Nanobody variants against a bacterial DUF2442 domain-containing protein

A phenylalanine projects from a helix of this bacterial DUF2442 domain-containing protein, in a site that mixes hydrophobic side chains with acidic ones. All structures and binding outcomes described here are computed, not measured.

Target sequence: MLHIKSAEYVVDYKIWVAFDDGTSGEVDLDGVLSGPVFEPLKDIAVFRKVSVDPELETVVWPNGADLAPEFLKGLHNEQMQQVPKMHG

Starting nanobody: QVQLVESGGGLVQAGGSLRLSCAASGFLFEYLVFGWYRQAPGKQRELVAAINYRDITDYADFVEGRFTISRGNAKNTVYLQMNSLSVEDTAVYYCATTMSAKLGGDYQLWGQGTQVTVSS

Modelled complex:
Amino acid sequence: MLHIKSAEYVVDYKIWVAFDDGTSGEVDLDGVLSGPVFEPLKDIAVFRKVSVDPELETVVWPNGADLAPEFLKGLHNEQMQQVPKMHG
Amino acid sequence: QVQLVESGGGLVQAGGSLRLSCAASGFLFEYLVFGWYRQAPGKQRELVAAINYRDITDYADFVEGRFTISRGNAKNTVYLQMNSLSVEDTAVYYCATTMSAKLGGDYQLWGQGTQVTVSS
Repeated sequence: MLHIKSAEYVVDYKIWVAFDDGTSGEVDLDGVLSGPVFEPLKDIAVFRKVSVDPELETVVWPNGADLAPEFLKGLHNEQMQQVPKMHG
Repeated sequence: QVQLVESGGGLVQAGGSLRLSCAASGFLFEYLVFGWYRQAPGKQRELVAAINYRDITDYADFVEGRFTISRGNAKNTVYLQMNSLSVEDTAVYYCATTMSAKLGGDYQLWGQGTQVTVSS
């Protein structure tokens, strides 16, 4: 099972995450934050308080929202294919 | 945004089988957690089965081995195979998804539901 070692707020709705498989990267959550649990994270004051829960070993926010590490990895990979791969 | 459309419901005799499908549109299907829920008249919506991105599954106790959740990543579709159906399985069945790691947690997106009616 994949776990998150660390997470930081970057800018807008972007966070930096480090995975326990040795990879790390930026993840853009713009457009992803919907439904009762995730909608409150659209407030940047709440969103920037992202942390890693030591029991879940993934990102959490103060309202209890969490994101699966595999979802974050998949989103990161998808976003890398869309932004940098056209120039590499 | 992910959108969910259920199909495969209908009228079936007791002891029969149905296969429900949940077509998901949007990206990242293979990394989402999906669940099937049901709601019978006068009852609360209840989890039937859930499946995560590593094909780990969970089933409600009342399923008793009769139902199987699966997913076809090539078709962006989640399935619920329901065998040995009884009148007590009559309900509207809903597909739902979440980005959370929790299999039975709060789901953020729901389909419109499909009616399953089991006659004796």

Numbering is sequential along each chain rather than by an antibody scheme. The phenylalanine is target F71, initially surrounded by binder L28, Y31 and L32 from CDR1 and M99 from CDR3. Nearby, binder Y53 in CDR2 meets target E70, and binder residues 100 to 102 gather around target D66. The starting nanobody is the first running best.

1. M99Y/A101N, both in CDR3, is predicted to leave binding about the same. Tyrosine keeps methionine's contacts with target V32 and F71 but loses F38 and L67. Both positions retain their backbone hydrogen bonds, to target A68 and D66 respectively, and new polar contacts elsewhere may offset the lost packing.

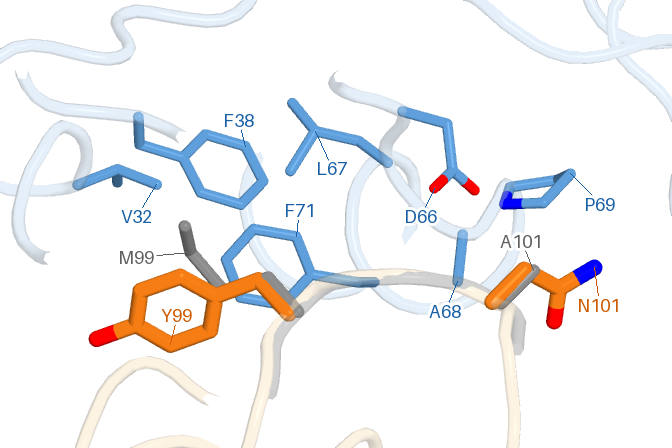
M99Y/A101N near target F38, D66, A68 and F71, with old side chains gray, new ones orange and target residues blue. These views use one predicted model apiece and draw its polar contacts as dashes; only those that persist from model to model count as bonds in the text.

2. Y53F, in CDR2, makes no appreciable difference to predicted binding. Removing the hydroxyl removes a hydrogen bond to target E70, while the ring still rests against A68 and E70. That bond apparently contributes little.

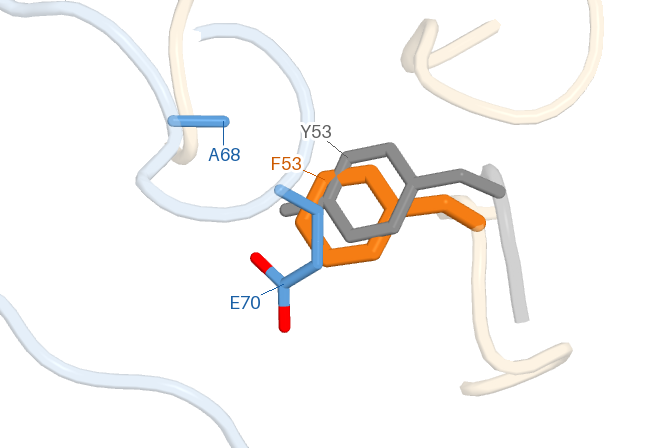
Y53F beside target A68 and E70.

3. Y53A is predicted to strengthen binding greatly and becomes the running best. Alanine touches target E70 but no longer A68, while binder R54 gains a salt bridge to E70 and binder K102 settles against target D66. Since removing only the hydroxyl changes little, the ring itself probably crowds this spot.

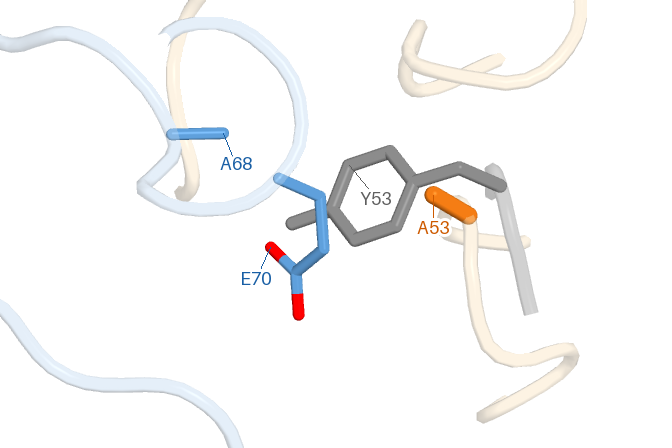
Y53A with target A68 and E70.

4. R54G/D106E, spanning CDR2 and CDR3, leaves predicted binding essentially level. Glycine gives up arginine's contacts with target M1 and E70, including the salt bridge, and glutamate only grazes target V37. The bridge therefore seems unlikely to be the main benefit of Y53A.

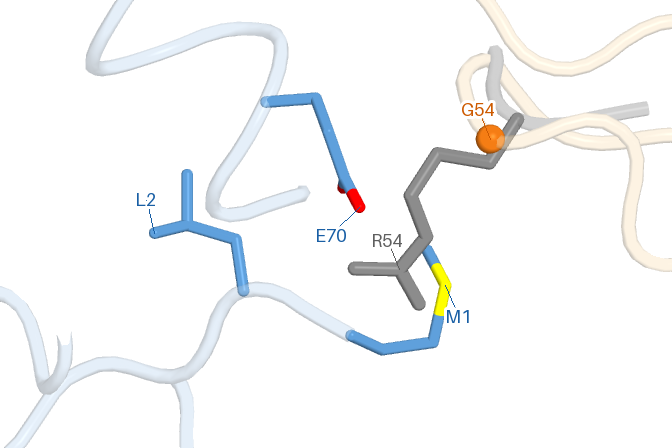
R54G near target M1, L2 and E70.

5. S100D, in CDR3, is predicted to weaken binding severely. Serine hydrogen-bonds to target D66, so aspartate would put one negative charge beside another. Repulsion is a plausible cause, although the mutant cannot be placed reliably enough to inspect its contacts.

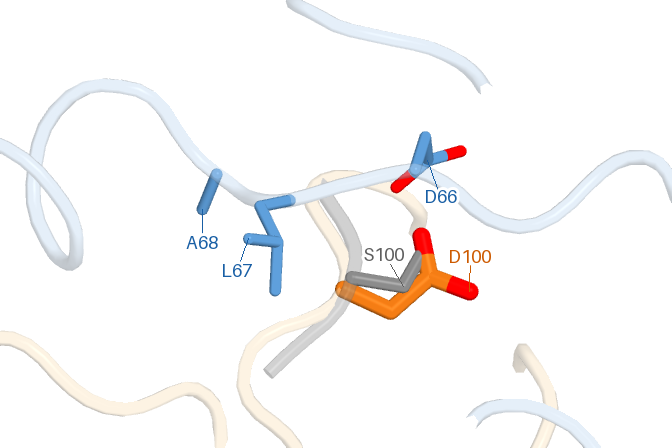
S100D beside target D66, L67 and A68.

6. With F27Y/Q108R, binding is predicted to weaken sharply. In the running best, F27 of CDR1 lies against target L75 and E78, and Q108 of CDR3 against target F38. Added polarity may suit these partly hydrophobic spots poorly, but no dependable arrangement emerges, and neither replacement can be singled out.

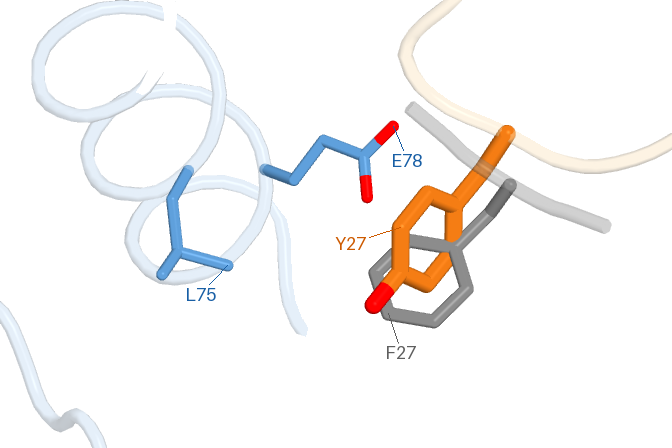
F27Y near target L75 and E78.

7. L32V/D106F is predicted to weaken binding greatly. Binder residue 32 still meets target F71, and residue 106 still meets target V37, so the contacts do not explain the loss. The shorter valine or the bulky, uncharged phenylalanine might fit less well.

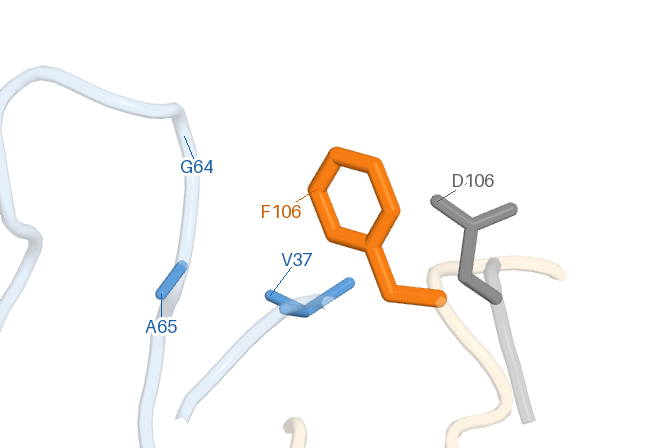
D106F with target V37, G64 and A65.

8. For Y31N/M99I, the prediction is much weaker binding. Tyrosine covers target E70, F71 and G74, whereas asparagine only brushes E70, and isoleucine loses methionine's contact with target V32. The nanobody shifts, and its R54 and K102 salt bridges disappear. Losing the ring's broad contact with the helix may contribute, though the replacements are not separated.

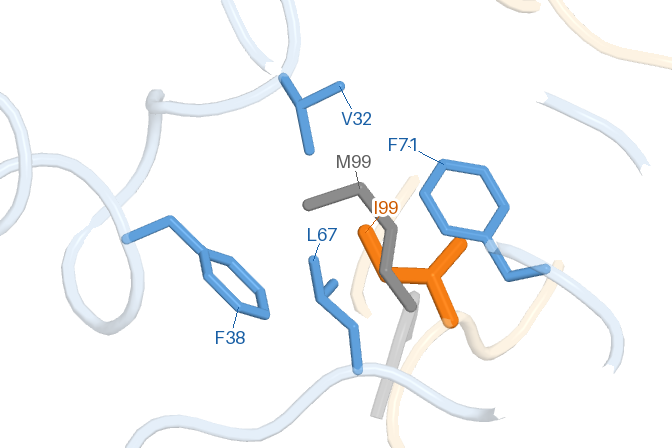
M99I among target V32, F38, L67 and F71.

9. F27M/A101W is predicted to weaken binding substantially. Methionine fails to hold phenylalanine's contacts with target L75 and E78. Tryptophan keeps alanine's interactions with target D66 and A68 and also reaches M1. The cost could come from lost helix packing, from bulk at 101, or both.

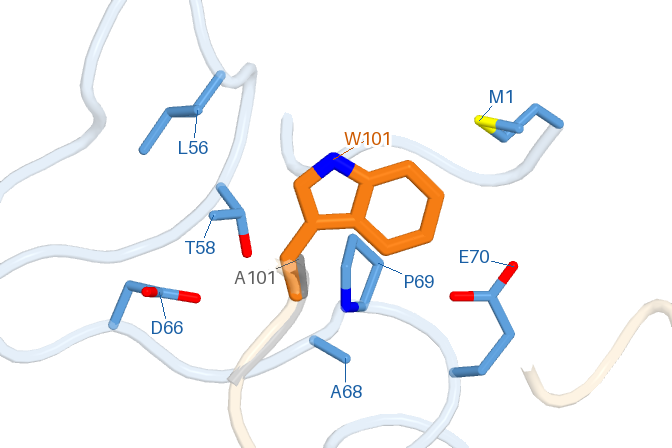
A101W near target M1, D66 and A68.

10. D106E alone is predicted to weaken binding. Glutamate lies against target V37 just as aspartate does, with the same charge and one more methylene. The contacts offer no clear reason for the decline.

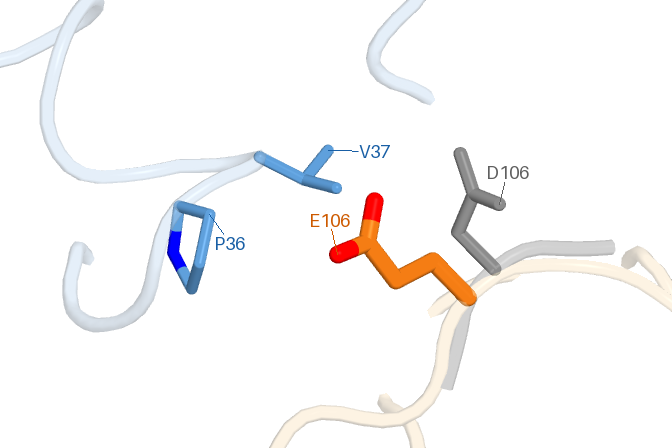
D106E beside target P36 and V37.

11. The mutant Y31S/K102Y is predicted to bind more weakly. Serine scarcely reaches target E70, F71 and G74, and tyrosine at 102 touches target L56 and D66 but cannot replace lysine's salt bridge. Either the reduced helix coverage or the lost charge pair could be responsible.

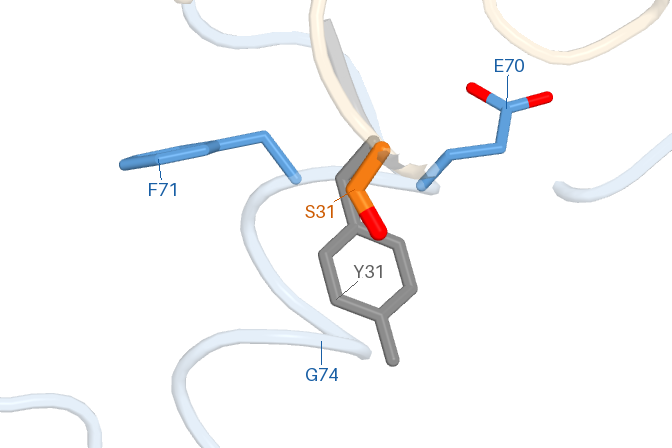
Y31S facing target E70, F71 and G74.

12. F27R/M99N leaves predicted binding about where it is. Arginine exchanges packing against target L75 and E78 for a salt bridge to E78. Asparagine loses target V32 but keeps F38, L67, F71 and the backbone bond to A68. Charge pairing may thus substitute for ring packing at 27. The running best still carries only Y53A.

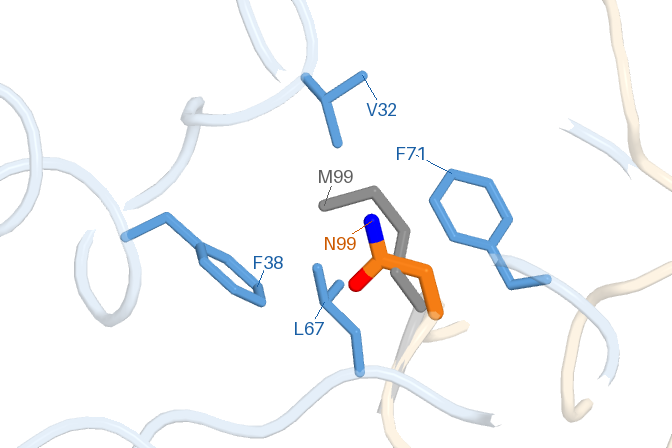
M99N among target V32, F38, L67 and F71.

13. M99I/Q108F is predicted to weaken binding greatly. Isoleucine retains methionine's contacts except target V32, and phenylalanine meets target F38 as glutamine does. These small differences hardly account for the result, although a rigid ring at 108 may be difficult to accommodate.

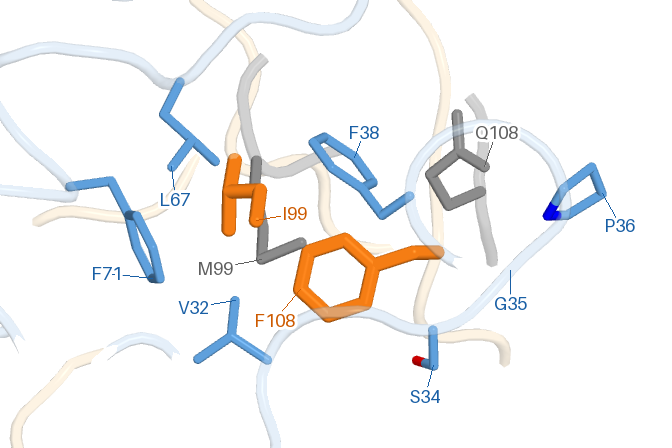
M99I/Q108F with target V32, F38, L67 and F71.

14. With M99H/K102I, predicted binding weakens drastically. The mutant has no trustworthy placement, leaving only the old contacts to reason from. Histidine would bring a polar ring among target V32, F38, L67 and F71, and isoleucine would remove the positive charge beside target D66. Their separate effects are unknown.

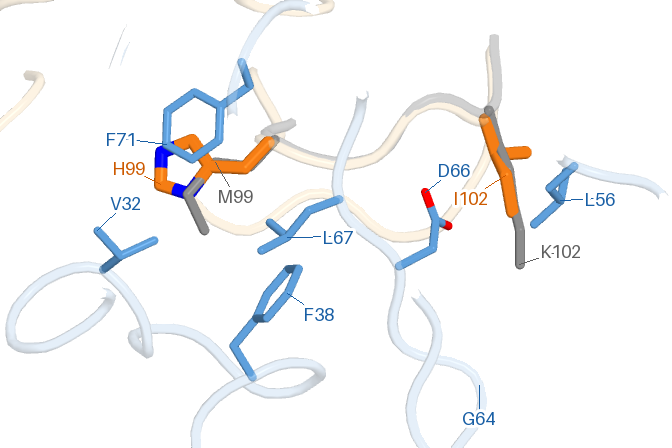
M99H/K102I near target F38, D66, L67 and F71.

15. M99I/G104R is predicted to strengthen binding, and both replacements join Y53A in the running best. Here isoleucine keeps all of methionine's contacts, including target V32. Binder Q108 gains a hydrogen bond to the target S34 backbone, while binder K102 loses its salt bridge. Neither glycine nor arginine at 104 makes lasting contact. Arginine might alter the loop's shape or attract the acidic target from a distance, but credit belongs to the pair.

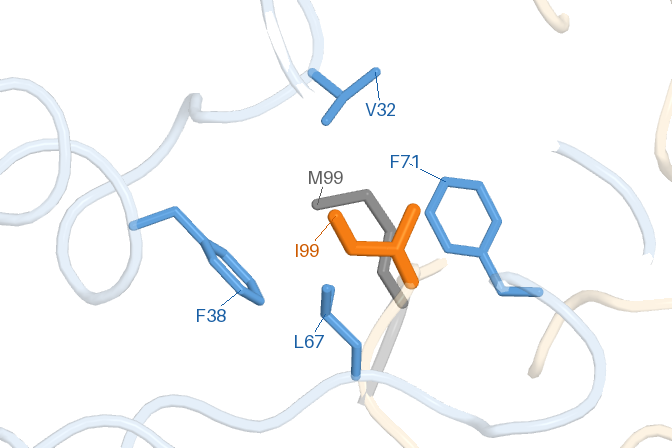
M99I surrounded by target V32, F38, L67 and F71.

16. Y31R has little effect on predicted binding and is not kept. Arginine preserves tyrosine's packing against target E70 and G74 and adds a salt bridge to E70. Together with the asparagine and serine mutants, this suggests that reach matters more here than aromaticity.

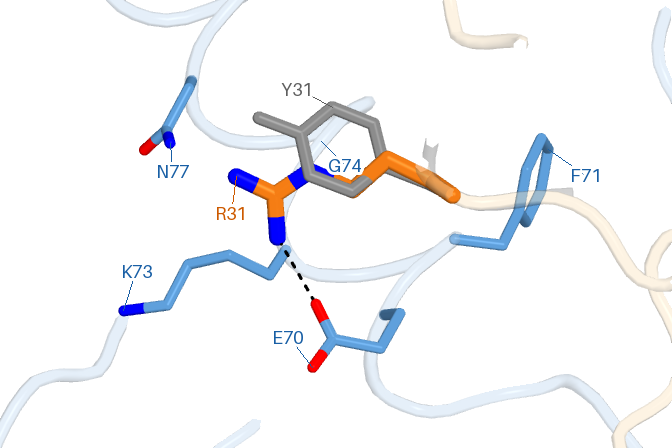
Y31R alongside target E70, F71 and G74.

17. I99V/S100R is predicted to weaken binding. Valine no longer reaches target V32. Arginine replaces serine's hydrogen bond to target D66 with a salt bridge, touches V37 and F38, and bonds to the G64 backbone. Meanwhile, binder K102 and Q108 lose their bonds to the backbone of target G64 and S34, so the new contacts may come at their neighbours' expense.

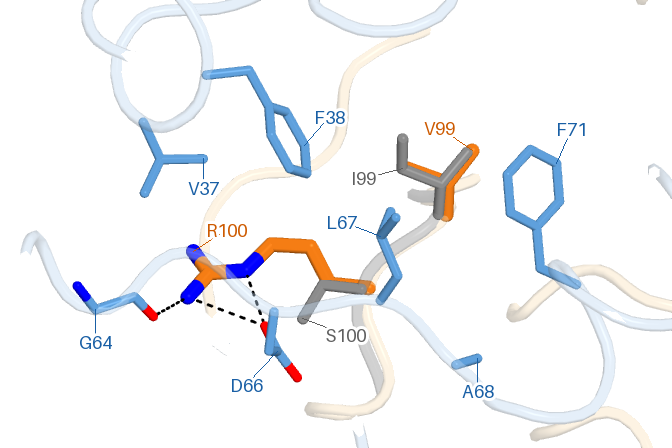
I99V/S100R with target V37, F38, G64, D66 and F71.

18. F34V/D106E is predicted to strengthen binding and becomes the running best. Binder residue 34, in CDR1, has no persistent target contact before or after. Where aspartate only skims target V37, glutamate lies against P36 and V37 and hydrogen-bonds to the V37 backbone. Binder L28 leaves target F71, and binder Q108 loses its bond to target S34. Because D106E alone is unfavorable in mutant 10, any benefit from it probably depends on F34V or the intervening CDR3 replacements.

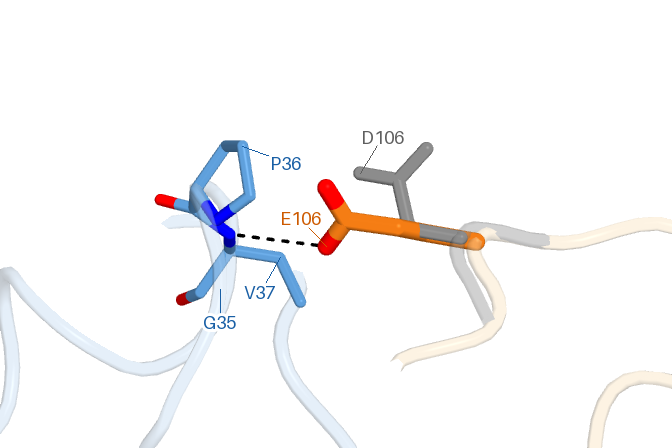
D106E near target G35, P36 and V37.

The best design overall is mutant 18, which carries F34V/Y53A/M99I/G104R/D106E and is predicted to bind far more strongly than the start.

Final nanobody: QVQLVESGGGLVQAGGSLRLSCAASGFLFEYLVVGWYRQAPGKQRELVAAINARDITDYADFVEGRFTISRGNAKNTVYLQMNSLSVEDTAVYYCATTISAKLRGEYQLWGQGTQVTVSS

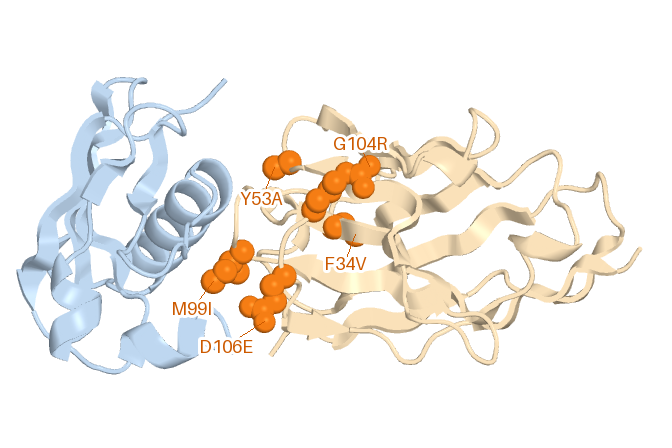
The whole final complex, with the target pale blue, the binder pale orange and side chains that differ from the start as orange spheres.

Against this target, the predictions favor a binder that covers the F71 helix with substantial CDR1 side chains: leucines at 28 and 32, tyrosine or arginine at 31, and phenylalanine, or possibly arginine, at 27. Binder position 53 is best kept small, the clearest gain from a single replacement. Position 99 sits among target F38, L67 and F71 and pairs with the A68 backbone. Methionine or isoleucine serves there, though isoleucine's outcome varies with the accompanying replacement, and tyrosine and asparagine are tolerated in the pairs tried.

Around target D66, the favored binder residues are serine at 100, alanine at 101 and lysine at 102, with glutamine at 108 beside target F38. Arginine at 104 is supported only together with isoleucine at 99, and glutamate at 106 only when added to that pair with valine at 34. The predictions argue against an aromatic ring at 53 and an acid at 100 and, less certainly because the replacements come in pairs, against short polar residues at 31, tryptophan at 101, and arginine or phenylalanine at 108.